Biochemist: Which surface of the target, a bacterial MpsC domain-containing protein, does this antibody Fv cover?

The target sequence is: MINEIKKNGKIIDELVTFFLKKKYHQLKMDLNYSQEKTIITIFLGKLTDREFDLIKECFSQKRDRAMEEYGWVLMGESEVSAELNLVGMCVDEFRMERIEEDFVMIELTRYH

The starting design is: VH: DVQLKQSGPGLVQPSQSLSITCTVSGFSLTRYNIHWVRQSPGKGLEWLGVIWSDGSTDYNAAFISRLTISKDNSKSQVFFKMNSLQANDTGIYYCGRSYSGAIIGYWGQGTSVTVSS VL: DIQMTQTTSSLSASLGDRVTISCRASQDIRVHLNWYQQKPDGTVKLLIYYTQYLKSGVPSRFSGSGSGTDYSLTISNLEQEDIATYFCQQSYELPATFGGGTKLEIK

Predicted starting complex, target first:
């Protein structure tokens, strides 16, 4: 549980850095933490179709727990690259939806 | 201005078919999904099915044997057809729009359907 | 299928009151909970999506909360136009199921 708390902090850092660098300055995030899993929900304003598809592709990766360990080392080390691919390596499930044209929901699920 | 306007009959004989057309304006059927929901005294609100923007469909298992949803993107029309109506199919039938998933952001005015014996 | 329960079928309150309408899911729906308003003329509108987010144009006196299986809609400072039936709906999985509705009347 303690290790999972720090891992979630690294994921939040990466997500915030990525979206703020992309100039999404209105960012709402919800974190539901339990002993079994963590669910991170992100609400954004408008995304273009291309932006939506690129982000979806980053989260479509299959989690590899061995590769994930390298991801934890890399997260937060770079001033320039906030790589959603690093977050994607650490998630089991994702769901992306648009609510009308003005609102996007991203839901990331990690099992501990 | 987003509108979903429904047409179709109010009175249907038992074992007959129900056809409702949902004509949409203010958006493209190639970018949005159309759901169908009915309201009945016995069962309240029931989700019946959806036609997705790509033309694929999903149906409530309770209705899949007698329900067909189709569309004509160029005419901005979605077609609802349900066969073999019985008295317990009496209710109000709605079409509704979602961008993704099943959150229905805009609803048609409803079509009141009475199945009389 | 996920069952949605609104145990209160009707509710009577005065103008200016604060009311809370409850909704329970038969399993965890991970905040995929939406609220709809049906006016007496049959008109249906989305009020709240993902438990707490107001649809554009919905007055701020409406709010939602909850998690897991337990959710609620709160209406503050009731106005005459709030006479309606309120339905919760889960959009976590298909078929997207609805609660039985809570009819709100102003006495």
């Amino acid at each position: 549980m303690i290790n999972e708390i720090k891992k979630n902090g690294k994921i939040i850092d990466e997500l915030v850095t990525f979206f703020l660098k992309k100039k999404y300055h209105q960012l709402k995030m919800d974190l539901n933490y339990s002993q079994e899993k963590t669910i991170i929900t992100i609400f954004l304003g408008k995304l273009t179709d291309r932006e939506f598809d690129l982000i979806k592709e980053c989260f479509s990766q299959k989690r590899d727990r061995a590769m994930e360990e390298y991801g934890w080392v890399l997260m937060g080390e770079s001033e320039v690259s906030a790589e959603l691919n690093l977050v994607g390596m650490c998630v089991d499930e994702f769901r992306m939806e648009r609510i009308e044209e003005d609102f996007v929901m991203i839901e990331l699920t990690r099992y501990h | 201005d987003v509108q979903l306007k429904q047409s179709g009959p109010g009175l249907v004989q038992p074992s007959q078919s129900l056809s409702i057309t949902c004509t949409v304006s203010g958006f493209s059927l190639t970018r949005y999904n159309i759901h169908w929901v009915r309201q009945s005294p016995g069962k309240g609100l029931e989700w019946l099915g959806v036609i997705w923007s790509d033309g694929s469909t999903d149906y409530n298992a309770a209705f899949i044997s007698r329900l067909t949803i189709s569309k004509d993107n160029s005419k901005s029309q979605v077609f609802f057809k349900m066969n073999s109506l019985q008295a317990n199919d009496t209710g109000i039938y709605y079409c509704g729009r979602s961008y993704s998933g099943a959150i229905i952001g805009y609803w048609g005015q409803g079509t009141s359907v009475t199945v009389s014996s | 299928d996920i069952q949605m329960t609104q145990t209160t079928s009707s509710l009577s309150a005065s103008l200016g009151d604060r009311v809370t309408i409850s909704c329970r899911a038969s399993q965890d729906i991970r905040v995929h909970l939406n609220w709809y308003q049906q006016k007496p003329d049959g008109t249906v509108k989305l009020l709240i999506y993902y438990t707490q987010y107001l649809k554009s144009g919905v007055p701020s006196r409406f709010s939602g909360s909850g998690s897991g299986t337990d959710y609620s809609l709160t209406i503050s400072n009731l106005e005459q136009e709030d006479i309606a039936t309120y339905f919760c709906q889960q959009s976590y999985e298909l078929p997207a199921t609805f609660g039985g509705g809570t009819k709100l009347e102003i006495k």

Structural biologist: Mostly a face of beta strands. A hydrophobic patch of Phe43, Ile99, Phe103 and Met105 lies beside a charged stretch of Arg95, Glu97, Arg98, Glu100 and Glu101. The light chain (LC) covers the patch, while the heavy chain (HC) meets much of the charged stretch. Binder residues carry HC or LC, numbered sequentially along each chain; all others are the target's. Every structure and outcome here comes from computer prediction, without experimental confirmation.

Biochemist: Assume HC Arg97 to His were introduced. Is binding predicted to drop?

Structural biologist: Yes, sharply. HC Arg97, in CDR-H3, forms a salt bridge with Glu100, and histidine is shorter and mostly uncharged. But the variant has no reliable placement on the target, so the contacts can't establish the cause. We keep the starting design.

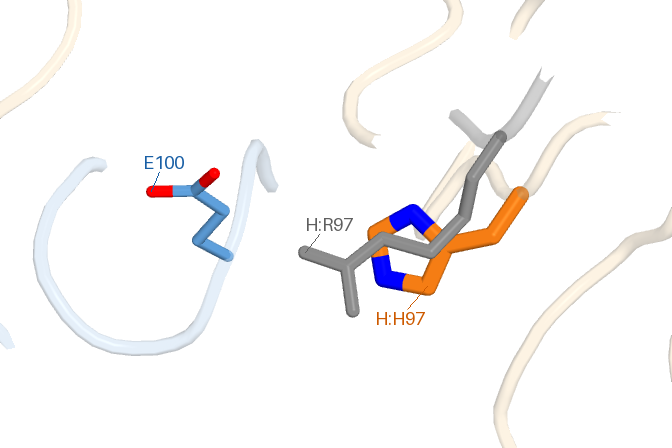
HC Arg97 to His near Glu100, with the old side chain gray, the new one orange and the target's residues blue. In every panel, a dashed line is a polar contact in that particular model; some don't hold up in repeat predictions, and the text doesn't count them.

Biochemist: Does HC Ser100 to Asp, also in CDR-H3, favour binding or disfavour it?

Structural biologist: The prediction favours it, making this the best design so far. Serine rests against Glu97 and hydrogen-bonds to the backbone of Arg98. Aspartate keeps both contacts and adds packing, a backbone-to-backbone hydrogen bond and a salt bridge with Arg98. That pairing apparently outweighs losing HC Arg31's salt bridge to Asp49 and HC Tyr99's hydrogen bond to Arg98.

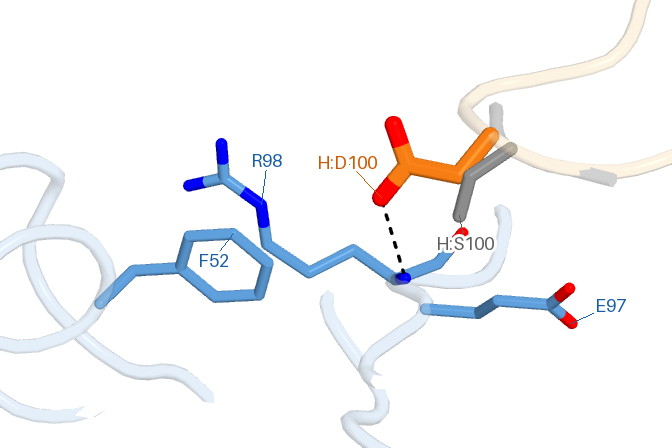
HC Ser100 to Asp, with Phe52, Glu97 and Arg98.

Biochemist: Tell me whether combining HC Gly105 to Leu with LC Tyr53 to Phe gains or loses affinity.

Structural biologist: It gains predicted affinity, and both carry forward. In CDR-H3, glycine only grazes Glu100, whereas leucine lies against Ile99 and Glu100. In CDR-L2, phenylalanine keeps tyrosine's contacts with Lys28, Phe43 and Phe103. Added nonpolar contact may help, but neither substitution can take sole credit. HC Arg31 regains Asp49, and LC Tyr49 now hydrogen-bonds to Glu100. HC Arg97's salt bridge disappears, so its loss alone probably doesn't explain the first step.

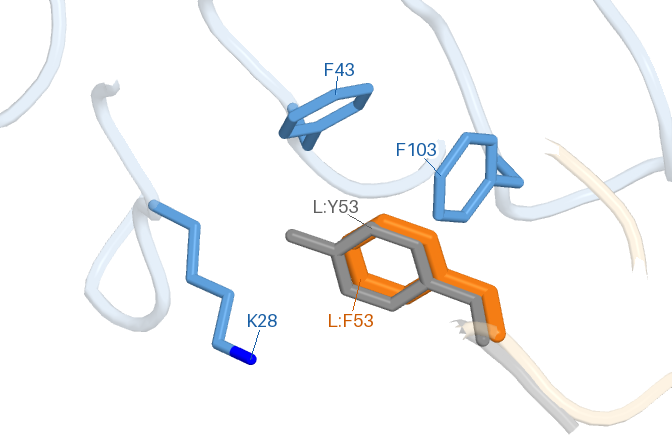
LC Tyr53 to Phe, with Lys28, Phe43 and Phe103.

Biochemist: How would binding shift if the binder took on HC Leu105 to Trp?

Structural biologist: It is predicted to weaken, so leucine stays. Tryptophan retains Ile99 and Glu100 and reaches Glu101, but HC Tyr32 loses its hydrogen bond to Glu101, and HC Tyr99 and HC Ile103 come away from Ile99. The bulky ring seems to gain contact at its neighbours' expense.

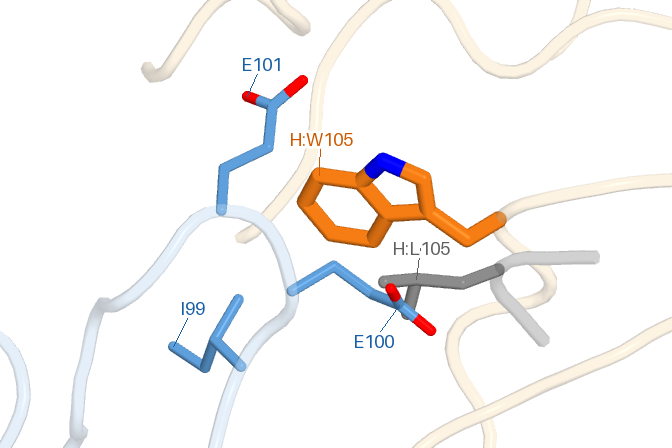
HC Leu105 to Trp, with Ile99, Glu100 and Glu101.

Biochemist: Is HC Tyr32 to Leu with HC Tyr99 to Ala something I'd regret ordering?

Structural biologist: Probably; predicted binding gets worse, so neither is kept. Leucine in CDR-H1 cannot replace tyrosine's hydrogen bond to Glu101. Alanine in CDR-H3 merely brushes Arg98, where the ring lay against Arg98 and Ile99. HC Asp100 also loses part of its hold on Arg98. The blame can't be divided between them.

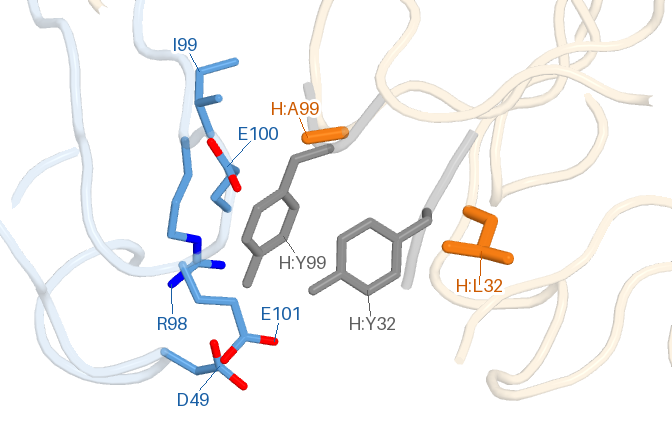
HC Tyr32 to Leu and HC Tyr99 to Ala, with Arg98, Ile99 and Glu101.

Biochemist: Assume HC Asp100 to Tyr and LC Ser91 to Gly were introduced. Is binding predicted to drop?

Structural biologist: Yes, steeply, with no dependable binding arrangement, and both are discarded. Tyrosine replaces the small acid paired with Arg98 with a large neutral ring. LC Ser91 has only slight contact with Arg95, though glycine could loosen its loop, CDR-L3. I suspect the lost aspartate, but this step doesn't isolate it.

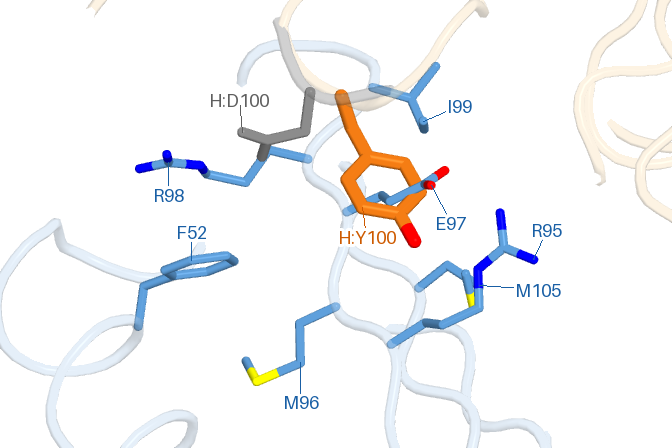
HC Asp100 to Tyr, laid onto the earlier design's pose, with Arg95, Glu97, Arg98 and Ile99.

Biochemist: Does LC Phe53 to Asn favour binding or disfavour it?

Structural biologist: It disfavours it in the prediction, so phenylalanine remains. Asparagine hydrogen-bonds to Lys28 and still touches Phe103, but gives up Phe43, while LC Tyr49 loses Glu100. An exposed hydrogen bond seems poor compensation for a ring on a hydrophobic patch.

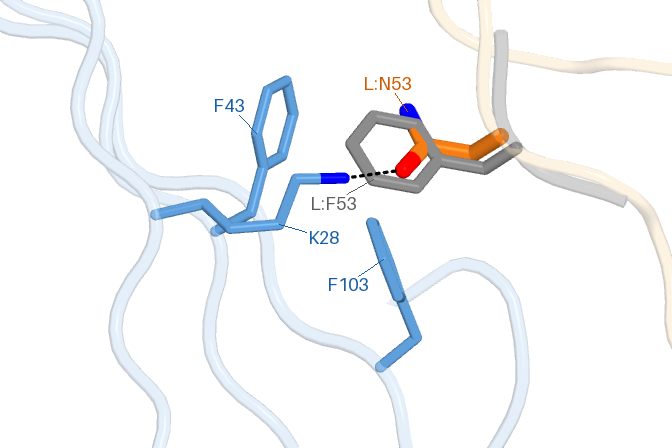
LC Phe53 to Asn, with Lys28, Phe43 and Phe103.

Biochemist: Tell me whether the HC Tyr99 to Lys variant gains or loses affinity.

Structural biologist: Neither; predicted affinity is about unchanged, and we keep tyrosine. Lysine loses Ile99 and brings a like charge near Arg98, yet still lies against that arginine, presumably using its long hydrocarbon stem. HC Arg31 releases Asp49. The ring itself appears dispensable.

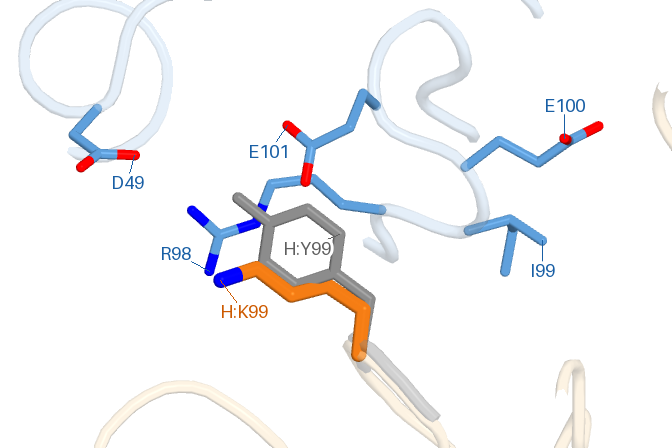
HC Tyr99 to Lys, with Asp49, Arg98, Ile99 and Glu100.

Biochemist: How would binding shift with LC Phe53 to Ile?

Structural biologist: It would likely weaken, by the prediction, so we pass on it. Isoleucine touches Phe43 and Phe103 but misses Lys28, and LC Tyr50 slips off Phe103. Taken with asparagine, this suggests the position needs an aromatic ring's breadth as well as hydrophobicity.

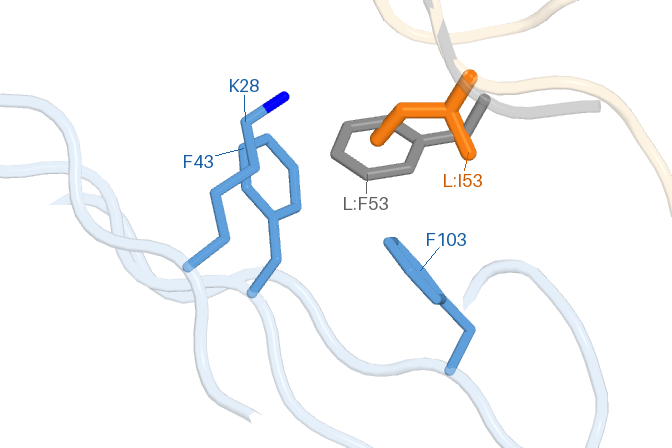
LC Phe53 to Ile, with Lys28, Phe43 and Phe103.

Biochemist: Would I regret ordering LC His32 to Gln, in CDR-L1?

Structural biologist: Probably; modelled binding gets worse, and histidine stays. Its hydrogen bond to Glu107 is exchanged for one from glutamine to Arg95. LC Tyr49 also loses Glu100, and LC Tyr50 loses Phe103. The rigid histidine may help seat the light chain in a way flexible glutamine cannot.

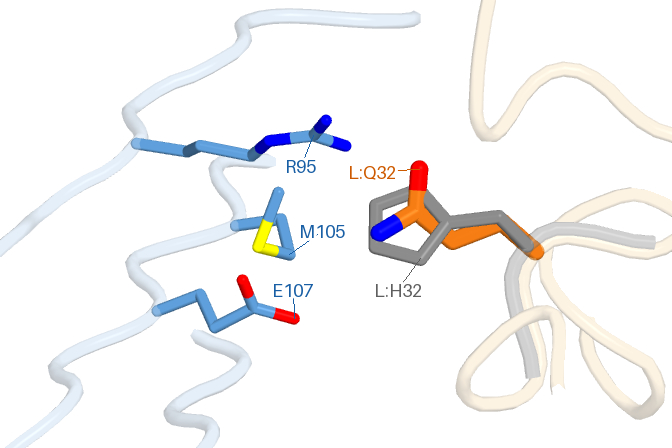
LC His32 to Gln, with Arg95, Met105 and Glu107.

Biochemist: Assume LC Tyr49 to Phe, in the framework, were introduced. Is binding predicted to drop?

Structural biologist: No, it's predicted to stay about level, and tyrosine is retained. The ring still covers Ile99 and Phe103. Its contact with Glu100 goes, including the hydrogen bond, but HC Arg97 resumes its salt bridge there. Glu100 seems able to change partners at little cost.

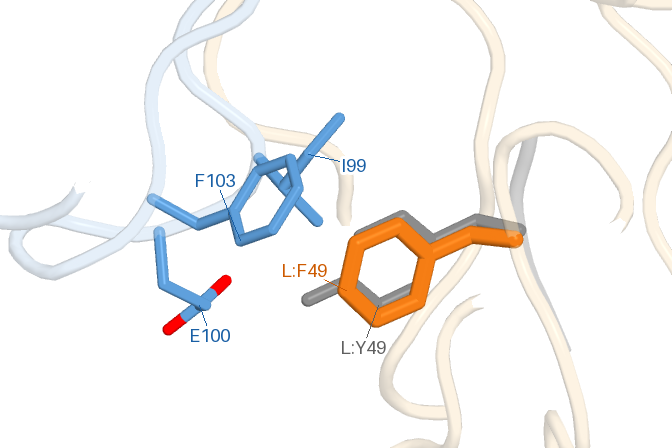
LC Tyr49 to Phe, with Ile99, Glu100 and Phe103.

Biochemist: Does HC Gly101 to Leu, in CDR-H3, favour binding or disfavour it?

Structural biologist: The prediction disfavours it, so glycine stays. Leucine presses against Glu97, which glycine scarcely reaches. Despite some new salt bridges elsewhere, the hydrogen bonds from HC Tyr32 to Glu101 and LC His32 to Glu107 disappear. Nonpolar bulk beside that acid may push the interface out of alignment.

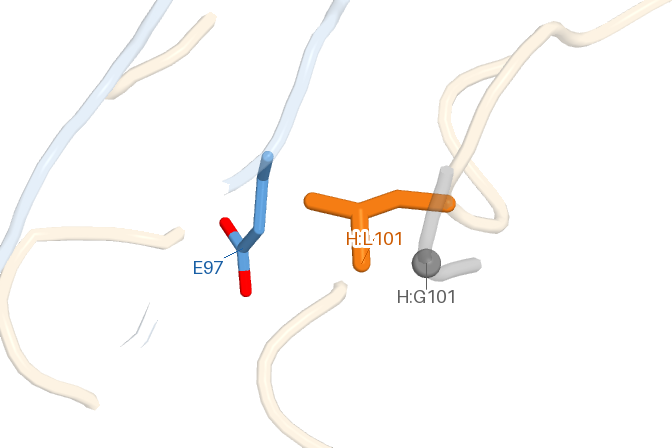
HC Gly101 to Leu, with Glu97.

Biochemist: Tell me whether the LC Thr51 to Ile variant gains or loses affinity.

Structural biologist: It gains predicted affinity and becomes the best design so far. Neither side chain at this CDR-L2 position makes lasting contact with the target. However, LC Arg30 now lies against Glu107, and LC Val31 against Phe43. Isoleucine may reposition neighbouring CDR-L1, although its own contacts offer no explanation.

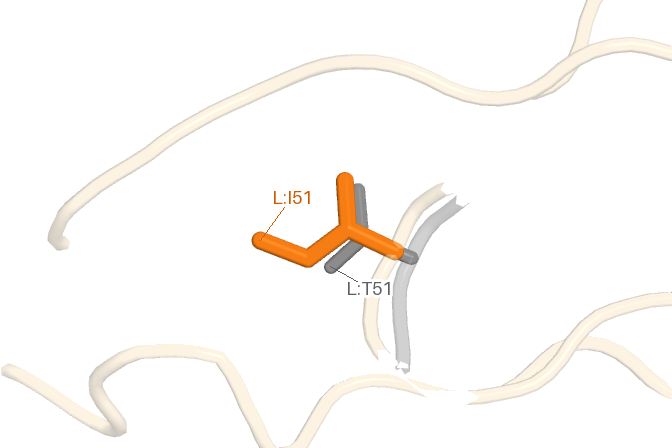
LC Thr51 to Ile, with no target residue near enough to draw.

Biochemist: How would binding shift with LC Tyr50 to Asp plus LC Phe53 to Tyr?

Structural biologist: It is predicted to weaken greatly, leaving no trustworthy complex, so both are dropped. LC Tyr50, in CDR-L2, covers Phe43, Ile99, Phe103 and Met105 and hydrogen-bonds to Glu97. Aspartate would put a charge on that oily patch, near another acid. Since earlier designs accommodate LC Tyr53, aspartate is the likelier cause, though it isn't tried alone.

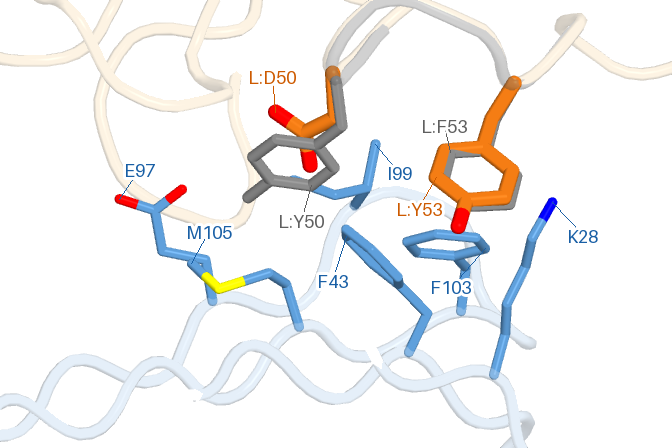
LC Tyr50 to Asp and LC Phe53 to Tyr, laid onto the earlier design's pose, with Phe43, Glu97, Ile99, Phe103 and Met105.

Biochemist: Is HC Arg31 to Lys, in CDR-H1, something I'd regret ordering?

Structural biologist: Not really; predicted binding is much the same, and arginine stays. Lysine hardly reaches Asp49, losing the salt bridge, but the like-charge approach to Arg98 goes too. Those effects may cancel, or this bridge, which comes and goes between variants, may matter little.

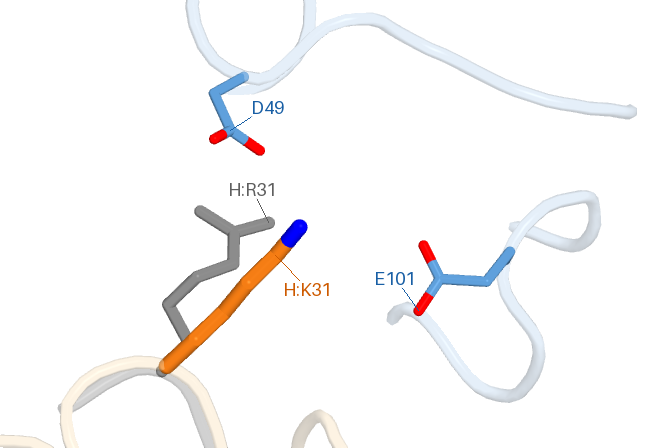
HC Arg31 to Lys, with Asp49 and Glu101.

Biochemist: Assume LC Ser56 to Leu, in CDR-L2, were introduced. Is binding predicted to drop?

Structural biologist: No, it's predicted to hold roughly level, and we keep serine. Its backbone and side chain hydrogen-bond to Glu100, whereas leucine makes no persistent contact. LC Tyr49 also releases Glu100, but HC Tyr99 settles against Glu100 and Glu101, perhaps compensating.

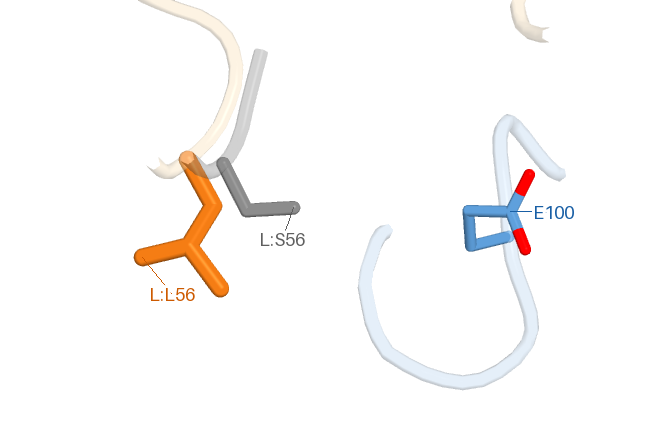
LC Ser56 to Leu, with Glu100.

Biochemist: Does LC Val31 to Asn, in CDR-L1, favour binding or disfavour it?

Structural biologist: It disfavours predicted binding, so valine remains. Valine nestles against Thr41 and Phe43; asparagine leaves both and only skims Asp30. LC Arg30 swaps its salt bridge from Glu107 to Glu93, and LC Tyr50 loses its hydrogen bond to Glu97. This edge of the patch seems to prefer a nonpolar side chain.

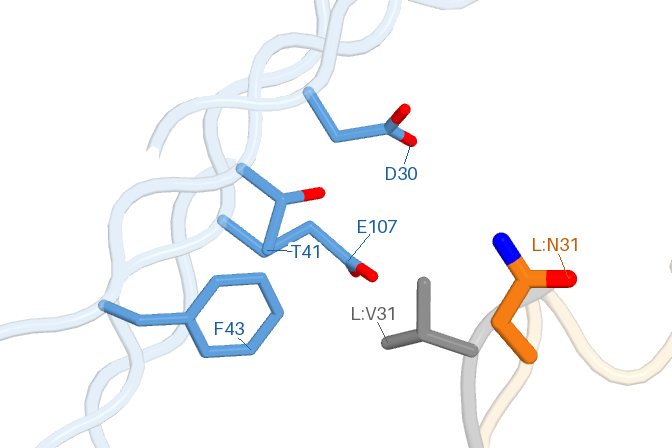
LC Val31 to Asn, with Asp30, Thr41, Phe43 and Glu107.

Biochemist: Which design comes out best overall?

Structural biologist: The one combining HC Ser100 to Asp, HC Gly105 to Leu, LC Thr51 to Ile and LC Tyr53 to Phe. It is predicted to bind far better than the starting design, with a confidently modelled interface.

Its sequence is: VH: DVQLKQSGPGLVQPSQSLSITCTVSGFSLTRYNIHWVRQSPGKGLEWLGVIWSDGSTDYNAAFISRLTISKDNSKSQVFFKMNSLQANDTGIYYCGRSYDGAIILYWGQGTSVTVSS VL: DIQMTQTTSSLSASLGDRVTISCRASQDIRVHLNWYQQKPDGTVKLLIYYIQFLKSGVPSRFSGSGSGTDYSLTISNLEQEDIATYFCQQSYELPATFGGGTKLEIK

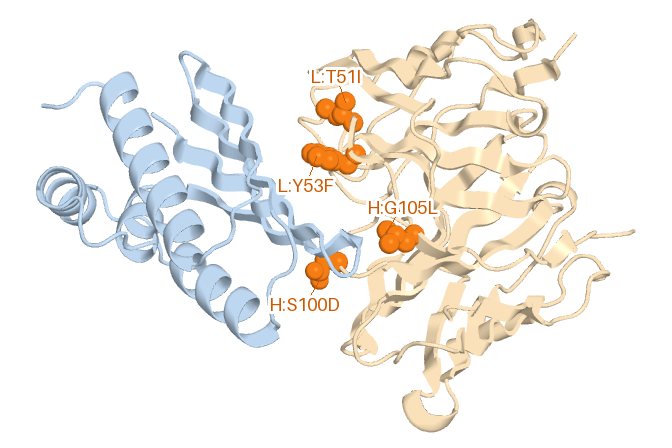
The whole final complex, with the target pale blue, the binder pale orange and the side chains that differ from the start as orange spheres.

Biochemist: So what does this target want from a binder?

Structural biologist: The predictions favour aromatic rings at LC positions 49, 50 and 53 over the patch around Phe43, Ile99 and Phe103, with nonpolar LC Val31 alongside and LC Ile51 apparently helping indirectly. On the charged surface, they favour a small acid at HC 100 for Arg98, LC His32 for Glu107, and a mid-sized hydrophobic side chain at HC 105 against Ile99. HC Arg97 is worth retaining, though its role is unclear, as is HC Tyr32, facing Glu101. HC positions 31 and 99 and LC position 56 tolerate the single substitutions tried. The predictions argue against polar or charged replacements on the patch, bulk at HC 101 and a ring as large as tryptophan at HC 105.